# Shaping a minibinder for adenylate kinase

Adenylate kinase is the enzyme that converts ATP and AMP into two molecules of ADP. The target here is a bacterial version from the Terrabacteria group.

Target sequence: MNLLLYGAPGSGKGTQANMLRSHFGIPHIATGDMLRAEIQAGTDLGRQAQPILAAGKYVSDDIMIGIVRHRLGEPDCAPGFIMDGFPRTVPQAEALDGLMTELGKRFDRVIYLQVPVEELLHRLSGRLVCPACQRTYPPVTTACEADGSPLVQREDDKPEAVRPRIEIYLEKTVPVLDHYRGGGLVSEIDGRGTIEDISRQVLAAANVRVVKRQTS

The site combines helices, strands and loops. It includes the target's stretches from Thr31 to Ile39, Gln50 to Val59 and Asp84 to Gln92, along with Arg154, Arg165 and Lys172. The binder has 64 residues and meets this surface with two helices and the loop between them.

Starting binder: QIEIEDLTADDRYLFRDNLLEIMGLYMVAPPPNEEEMSEEEKEEREEFLRRFYVYWIYYYDQQQ

This is the structural model for those sequences.
Amino acid sequence: MNLLLYGAPGSGKGTQANMLRSHFGIPHIATGDMLRAEIQAGTDLGRQAQPILAAGKYVSDDIMIGIVRHRLGEPDCAPGFIMDGFPRTVPQAEALDGLMTELGKRFDRVIYLQVPVEELLHRLSGRLVCPACQRTYPPVTTACEADGSPLVQREDDKPEAVRPRIEIYLEKTVPVLDHYRGGGLVSEIDGRGTIEDISRQVLAAANVRVVKRQTS
Amino acid sequence: QIEIEDLTADDRYLFRDNLLEIMGLYMVAPPPNEEEMSEEEKEEREEFLRRFYVYWIYYYDQQQ
């Protein structure tokens, strides 16, 4: 079971990734985890990436595809995986398709958690944060549950700060989703409602065979 | 050399809550308008990402 997972900030993507990982017994693979592992192990790709990132620059597609190749070759990925945070561009998606073909693999589903912009703004701009431990809380919470600190709203959680971040995510994500829509792989999930309702829809989407592809 | 103690509370906040976004949008892909950016804008972006790198290493060390 090979899955791609997309969702804007505040969509509940992390919760659904954890549910999918537990339900299918497959690893959740995030961009940061892959890069950190290569750097920490001192691999050739990690040694190439580290000075680039430390200088405040971005890693090339060739380095990223190589790191993804290493990660997908590990034994825990044999039953499948959940890819999160990559690909982020159409050229990266094309390179990942080539890699998947080389590995004799394919994506079974691309899951996109859709939440209306106004609801994302409400979720993100209404949250409160413990200044001591940095835990986040819903707006009805008055003090940190771990240490009793008074909760605060940060300046960058206000609607005028949050909206541009969501809009940038959506703008950059749409072309990548369109790439996978051409293959009939995209399941758009209504991210409104309870966690249980969303998880039910996500599981149903993950279990859909690509009937129009005849072999999927 | 930027150290974790050099990050403000606002830096740590921003970086924690946007960890995957900053990594995916800014450290593994070019900005969409890179050719139009001034040298000052490029340096400001690079300084931001140098500070993020320090937080990102610290964050993963705490997960051990």
């Amino acid at each position: 079971m090979n899955l791609l997972l997309y969702g804007a900030p505040g969509s509940g993507k992390g919760t659904q990734a954890n549910m999918l990982r537990s339900h299918f017994g497959i690893p959740h693979i995030a961009t940061g985890d892959m890069l950190r592992a290569e750097i920490q192990a001192g691999t050739d790709l990690g040694r190439q990436a580290q000075p680039i990132l430390a200088a405040g620059k971005y890693v090339s597609d060739d380095i990223m595809i190589g790191i993804v190749r290493h990660r997908l070759g590990e034994p825990d990925c044999a039953p499948g995986f959940i890819m999160d945070g990559f690909p982020r561009t159409v050229p990266q998606a094309e390179a990942l398709d080539g890699l998947m073909t080389e590995l004799g693999k394919r994506f079974d589903r691309v899951i996109y958690l859709q939440v209306p912009v106004e609801e994302l703004l409400h979720r993100l701009s209404g949250r409160l944060v413990c200044p001591a431990c940095q835990r986040t809380y819903p707006p009805v919470t008055t003090a940190c549950e771990a240490d009793g600190s008074p909760l605060v709203q940060r300046e960058d959680d206000k609607p005028e700060a949050v909206r541009p971040r969501i809009e940038i995510y959506l703008e950059k994500t749409v072309p990548v989703l369109d790439h996978y829509r051409g293959g009939g792989l995209v399941s758009e999930i209504d991210g409104r409602g309870t966690i249980e309702d969303i998880s039910r829809q996500v599981l149903a989407a993950a279990n859909v065979r690509v009937v129009k592809r005849q072999t999927s | 050399q930027i150290e974790i103690e050099d990050l403000t509370a606002d830096d740590r906040y921003l970086f924690r809550d946007n960890l995957l976004e900053i990594m995916g949008l800014y450290m593994v892909a070019p900005p969409p308008n890179e050719e139009e950016m001034s040298e000052e804008e490029k340096e400001e972006r690079e300084e931001f990402l140098r500070r993020f790198y320090v937080y990102w290493i610290y964050y993963y060390d705490q997960q051990q």

Every structure and every effect on binding described here is computed, not measured. Each mutant is made from the best binder so far, called the incumbent, and is compared with it. All changes are in the binder.

## 1. Position 24

Predicted affinity after changing glycine 24 to aspartate stands above that of the starting design. The glycine, in helix 1, only grazes the target's Gly85 and Arg88. Aspartate packs against Gly85 and hydrogen bonds to the target's Thr31, which apparently outweighs the like charge of its Asp84 nearby. This mutant becomes the incumbent.

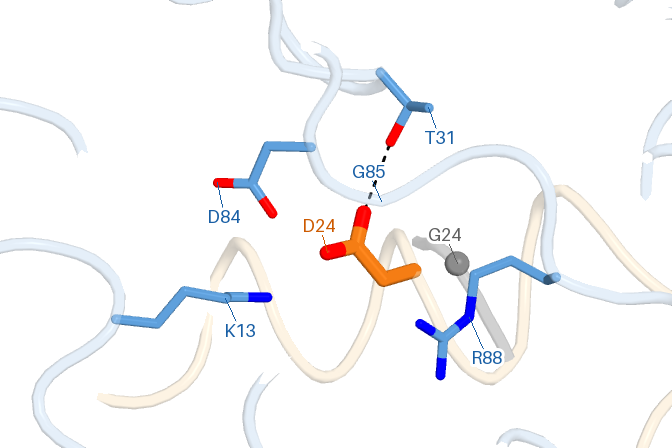
Glycine 24 to aspartate, with the old side chain gray, the new one orange, and target residues including Thr31, Asp84 and Gly85 blue. Only one of the repeated predictions is pictured each time, with dashes for its possible hydrogen bonds; the discussion ignores those that don't recur across predictions.

## 2. Position 49

Changing leucine 49 to phenylalanine gives a worse predicted binder than the incumbent. Both side chains lie against the target's Gly56 from helix 2, so the ring finds no new partner. The binder's Pro31 also loses its packing on the target's Tyr58, which may contribute. Leucine stays.

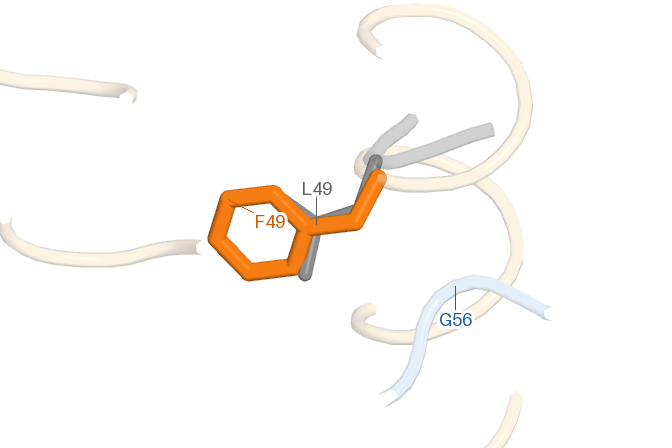
Leucine 49 to phenylalanine beside the target's Gly56.

## 3. Position 32

If proline 32 is changed to valine, binding is expected to go up. This loop residue keeps touching the target's Lys172 and trades Ile168 for Glu171. Elsewhere, the binder's Asp24 gains a salt bridge to the target's Arg88, and Ile57 packs on the target's Arg36, so the benefit may be indirect. Valine is carried forward.

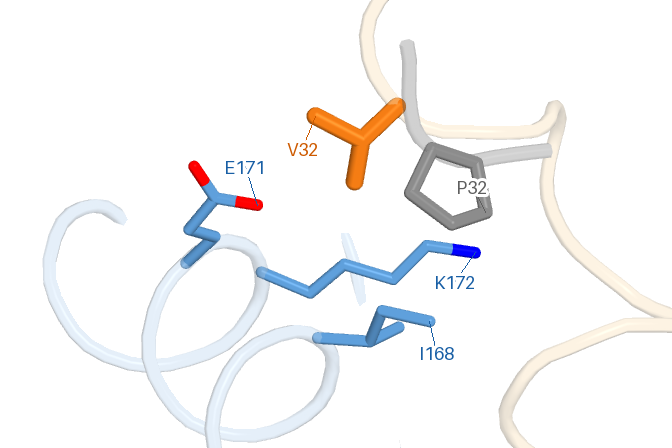
Proline 32 to valine, with the target's Ile168, Glu171 and Lys172.

## 4. Positions 24, 27, 30 and 46

Once aspartate 24 is changed to valine, methionine 27 to tyrosine, proline 30 to methionine and glutamate 46 to aspartate, the modelled interaction is severely undermined. No reliable bound arrangement emerges. In the incumbent, these residues reach the target's Thr31 and Arg88, Leu53 and Val59, Tyr58 and Lys172, and Lys57, respectively. Valine cannot supply the polar bonds of Asp24, but no single change can be blamed. All are discarded.

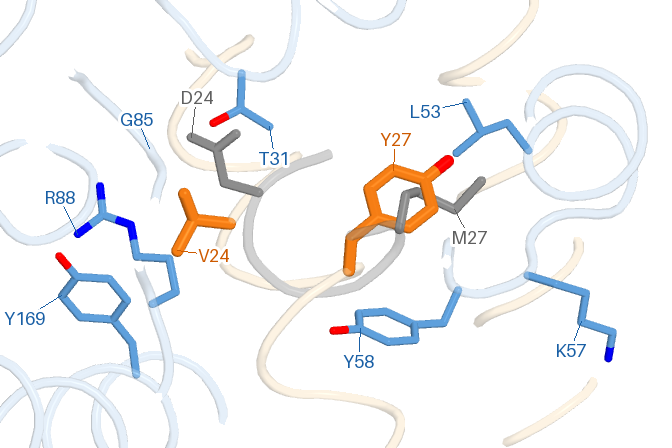
Methionine 27 to tyrosine and aspartate 24 to valine, with target residues including Thr31, Leu53 and Arg88.

## 5. Position 13

According to the prediction, changing tyrosine 13 to arginine gives weaker binding than the incumbent's. Both residues pack on the target's Gln134 from helix 1. Arginine adds a salt bridge to the target's Asp156 but also lies against its positive Arg154. Repulsion may offset the new bond, and the binder's Ile57 loses its contact as well. The change is not kept.

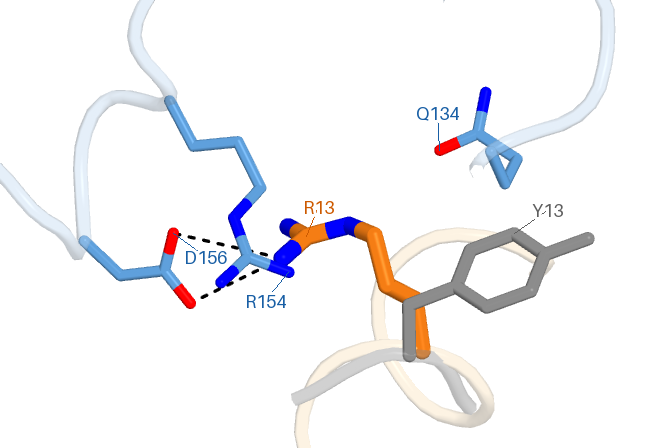
Tyrosine 13 to arginine, with the target's Gln134, Arg154 and Asp156.

## 6. Positions 5, 13, 29 and 61

Together, glutamate 5 to serine, tyrosine 13 to arginine, alanine 29 to glycine and aspartate 61 to glutamate are predicted to be detrimental to binding. Positions 5 and 29 have little contact before or after. Arg13 again approaches the target's Arg154, this time without packing on Gln134. Glu61 keeps the charge of aspartate but loses its salt bridge to the target's Arg36, suggesting that length matters there. The incumbent remains.

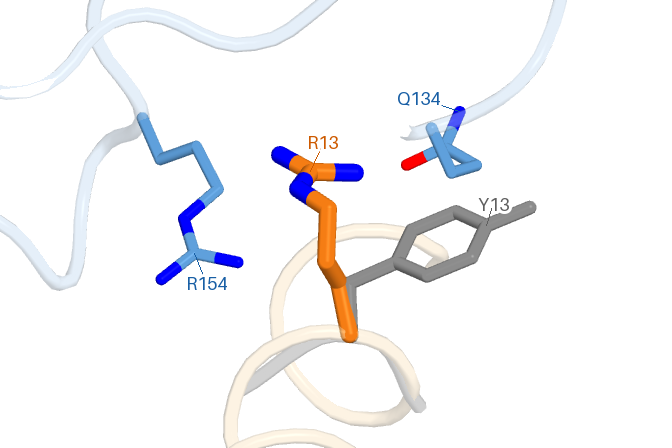
Tyrosine 13 to arginine, with the target's Gln134 and Arg154.

## 7. Positions 23, 30, 49 and 53

Predicted affinity after changing methionine 23 to tryptophan, proline 30 to isoleucine, leucine 49 to glutamate and tyrosine 53 to methionine falls far below the incumbent's. The mutant has no dependable docking position. The original residues rest on the target's Gly32, Tyr58, Gly56, and Leu53 and Ala54, respectively, and Tyr53 also hydrogen bonds to the target's Gln50. Disturbing so much packing at once may be the cause, and the set is dropped.

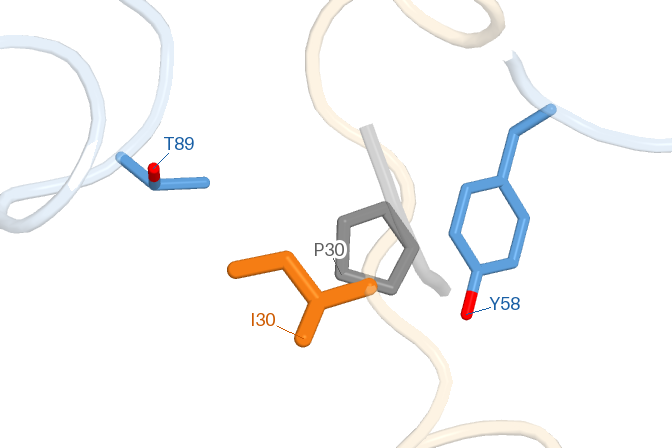
Proline 30 to isoleucine, laid onto the earlier design's pose, with the target's Tyr58 and Thr89.

## 8. Positions 11, 23, 28 and 32

Changing aspartate 11 to glutamate, methionine 23 to phenylalanine, valine 28 to isoleucine and valine 32 back to proline yields a better predicted binder than the incumbent.

Met23 packs only on the target's Gly32, whereas phenylalanine also reaches Thr31, Leu35 and Leu53. Ile28 retains valine's contact with the target's Met64 and its backbone hydrogen bond to Gln92, and adds Thr31, Phe86 and Arg88. Position 11 has no steady partner. Pro32 returns to the target's Ile168, while the binder's Asp24 loses its salt bridge. Fuller hydrophobic packing is the likeliest explanation, although no change is isolated. All four enter the incumbent.

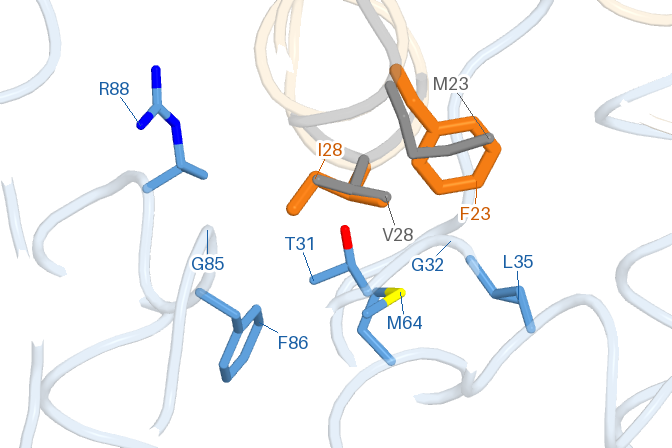
Valine 28 to isoleucine and methionine 23 to phenylalanine, with target residues including Thr31, Leu35, Met64 and Phe86.

## 9. Positions 13, 46, 57 and 64

If tyrosine 13 is changed to arginine, glutamate 46 to arginine, isoleucine 57 to leucine and glutamine 64 to serine, binding is expected to rise. Arg13 now hydrogen bonds to the target's Gln134 and packs on Val129 and Arg154, despite the like charge. Position 46 gives up its salt bridge to the target's Lys57. Leu57 keeps isoleucine's contact with the target's Arg36, and position 64 loses only a glancing touch.

The mutant becomes the incumbent, but the contacts do not settle why. Since Arg13 alone lowers predicted binding in mutant 5, either its new setting suits it or the other changes compensate.

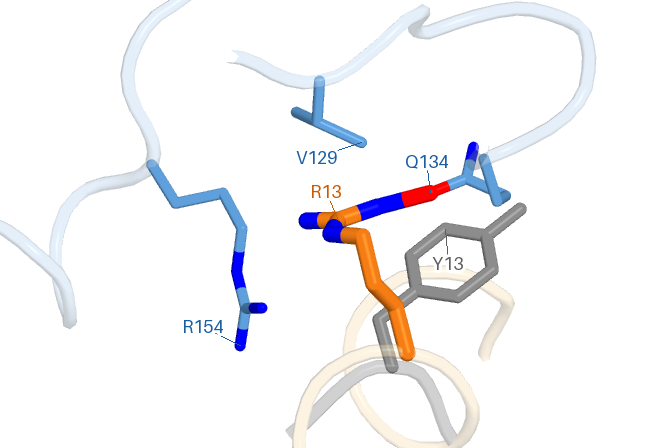
Tyrosine 13 to arginine, with the target's Val129, Gln134 and Arg154.

## 10. Position 21

Once glutamate 21 is changed to phenylalanine, the computed interaction is greatly weakened. The glutamate, in helix 1, packs on the target's Pro9 and forms a salt bridge with Arg165. Phenylalanine touches both but cannot pair with the charge, and the binder's Leu14, Met27 and Leu57 each lose a contact. Packing seems a poor substitute for this salt bridge, and glutamate stays.

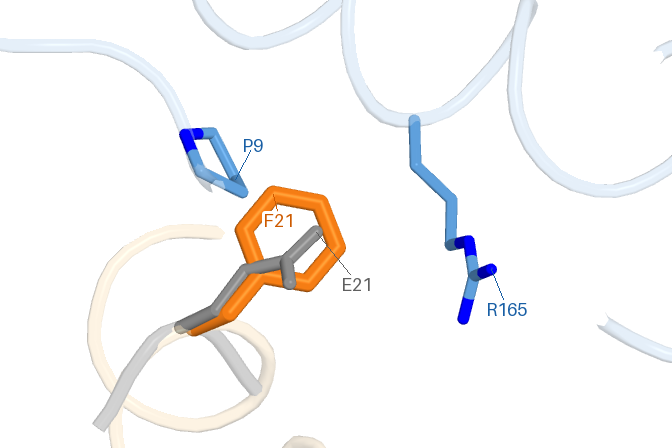
Glutamate 21 to phenylalanine, with the target's Pro9 and Arg165.

## 11. Positions 18, 26, 29 and 60

According to the prediction, the mutant changing asparagine 18 to histidine, tyrosine 26 to phenylalanine, alanine 29 to arginine and tyrosine 60 to asparagine binds far worse than the incumbent. The binder shifts on the target. Phe26 gains packing on the target's Leu35 and Leu53, and Arg29 forms a salt bridge with the target's Asp61.

However, His18 loses the hydrogen bond to the target's Arg165. Asn60 gives up tyrosine's packing on the target's Gly32, Asp33 and Arg36, along with its hydrogen bonds to Asp33. The new contacts apparently cannot replace these anchors, and the set is rejected.

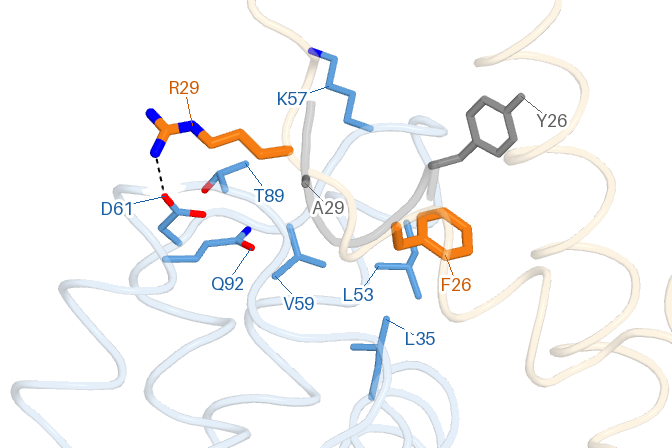
Alanine 29 to arginine and tyrosine 26 to phenylalanine, with target residues including Leu35, Leu53 and Asp61.

## 12. Positions 14, 30, 33 and 61

In combination, leucine 14 to methionine, proline 30 to threonine, asparagine 33 to lysine and aspartate 61 to glutamate are predicted to be strongly detrimental. Position 14 loosens its hold on the target's Asp156, and position 33 loses a faint touch on Ile168. Thr30 exchanges proline's packing on the target's Tyr58 for a backbone hydrogen bond to Lys172. Glu61 again fails to bridge to the target's Arg36. Losing proline may also loosen the loop, but the causes cannot be separated. None is kept.

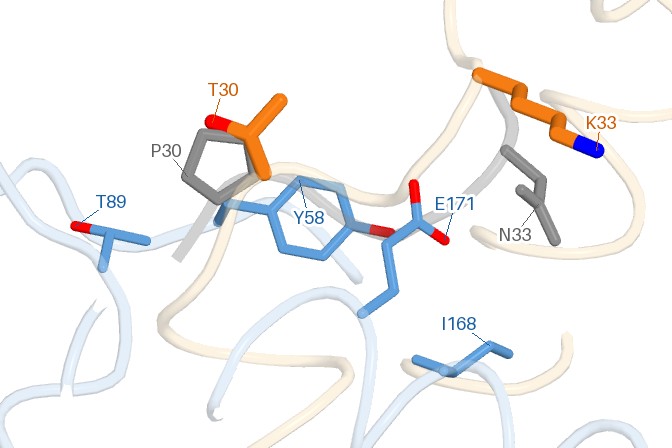
Proline 30 to threonine and asparagine 33 to lysine, with the target's Tyr58, Thr89, Ile168 and Glu171.

## 13. Positions 16, 28, 50 and 57

Expected affinity after changing arginine 16 to leucine, isoleucine 28 to tryptophan, arginine 50 to phenylalanine and leucine 57 to tryptophan stands far below the incumbent's. No convincing complex is predicted. The side chains that replace the arginines cannot reproduce their hydrogen bonds to the target's Gln134, Thr136 and Ala55. Tryptophan may also be too bulky where Ile28 nestles against the target's Met64 and Phe86. The incumbent stands.

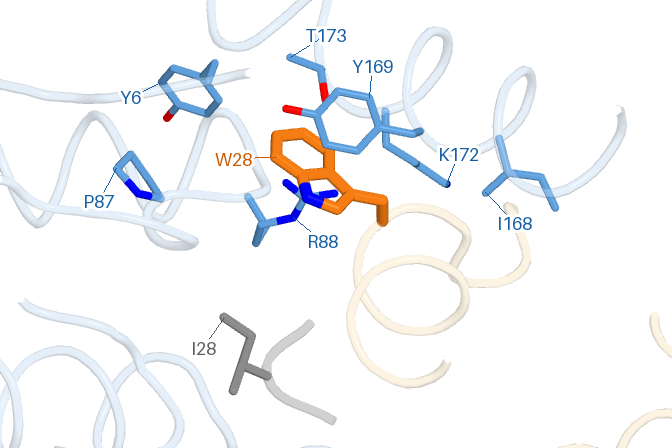
Isoleucine 28 to tryptophan, laid onto the earlier design's pose, with target residues including Pro87, Arg88 and Tyr169.

## 14. Position 33

Changing asparagine 33 to valine makes a poorer predicted binder than the incumbent. This loop asparagine only brushes the target's Ile168, and valine has no steady partner. The contacts do not explain the loss, though a branched side chain might alter the loop's shape. Asparagine is retained.

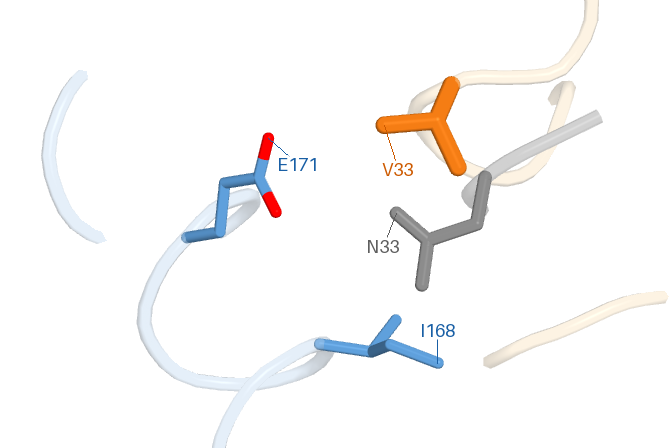
Asparagine 33 to valine, with the target's Ile168 and Glu171.

## 15. Positions 21, 23, 28 and 49

If glutamate 21 is changed to lysine, phenylalanine 23 to histidine, isoleucine 28 to tyrosine and leucine 49 to lysine, binding is expected to drop steeply. The bound position becomes uncertain. Lys21 reverses the charge that pairs with the target's Arg165, while the other changes put polar groups where hydrophobic side chains pack on the target's Leu35, Met64 and Gly56. Any of these could contribute, and all are discarded.

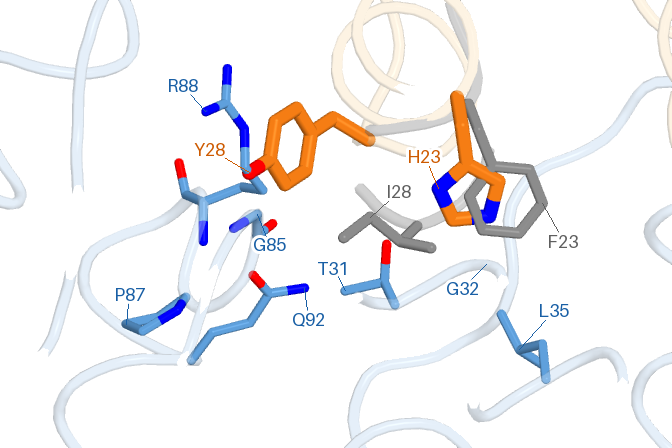
Isoleucine 28 to tyrosine and phenylalanine 23 to histidine, laid onto the earlier design's pose, with target residues including Thr31, Leu35 and Arg88.

## 16. Position 49

Once leucine 49 is changed to tyrosine, the modelled interaction is weakened. Like phenylalanine earlier, tyrosine reaches only the target's Gly56. The binder's Met27 loses its own contact with that glycine, and Leu25 trades packing on the target's Ile168 for a backbone hydrogen bond to Lys172. A ring here may unsettle nearby packing. Leucine stays.

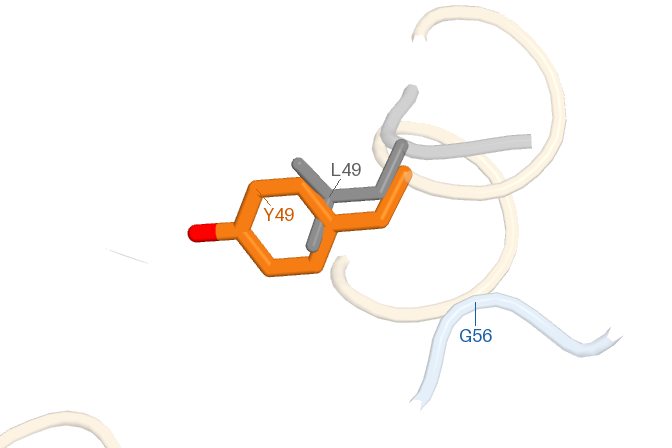
Leucine 49 to tyrosine beside the target's Gly56.

## 17. Position 14

According to the prediction, changing leucine 14 to methionine leaves binding about level with the incumbent's. Both side chains pack on the target's Asp156 from helix 1, as suits their similar size and character. This change alone is therefore unlikely to explain mutant 12. The incumbent is retained.

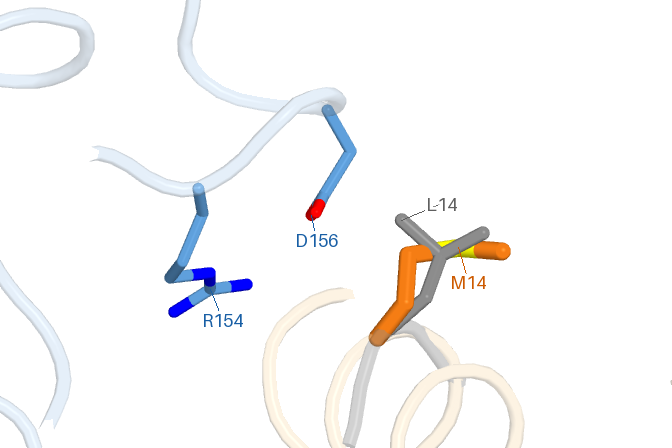
Leucine 14 to methionine, with the target's Arg154 and Asp156.

## The best design

Mutant 9 is the best overall, with a confidently modelled interface and predicted binding far better than at the start. It carries Glu11, Arg13, Phe23, Asp24, Ile28, Arg46, Leu57 and Ser64, with proline restored at position 32.

Final binder: QIEIEDLTADERRLFRDNLLEIFDLYMIAPPPNEEEMSEEEKEERREFLRRFYVYWLYYYDQQS

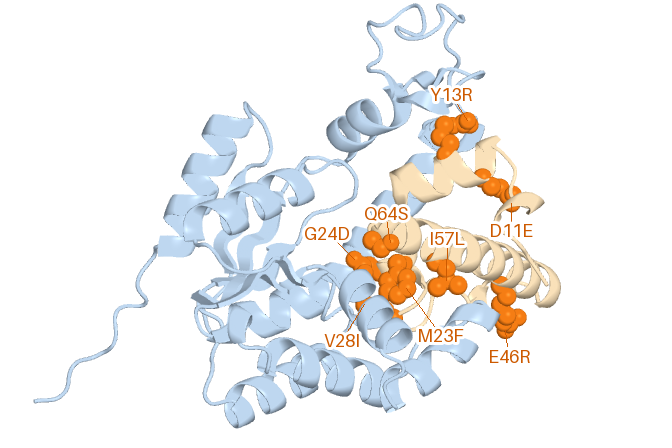
The final complex, with the target pale blue, the binder pale orange, and side chains that differ from the start as orange spheres.

## What the target wants

The predictions favor a hydrophobic center on the binder. Phe23 covers the target's Leu35 and Leu53, Ile28 fits against its Met64 and Phe86, and Met27 and Pro30 meet its Val59 and Tyr58. From helix 2, Tyr53, Trp56 and Tyr60 spread aromatic rings over the target's helices. Support for these residues comes from contacts and combined changes.

Around this center, the predictions favor well-placed polar groups. Single changes support Glu21 opposite the target's Arg165 and Asp24 beside its Thr31. The binder's Asp17 and Asp61 pair with the target's Arg154 and Arg36, while its Arg16, Asn18 and Arg50 supply hydrogen bonds. Position 14 accepts leucine or methionine, and the value of Arg13 remains uncertain.

The predictions argue against removing the acid at position 21, placing an aromatic ring at 49, or putting valine at 33. More tentatively, they disfavor lengthening Asp61, replacing Pro30, shrinking Tyr60, and bringing very bulky or polar side chains to positions 23 and 28.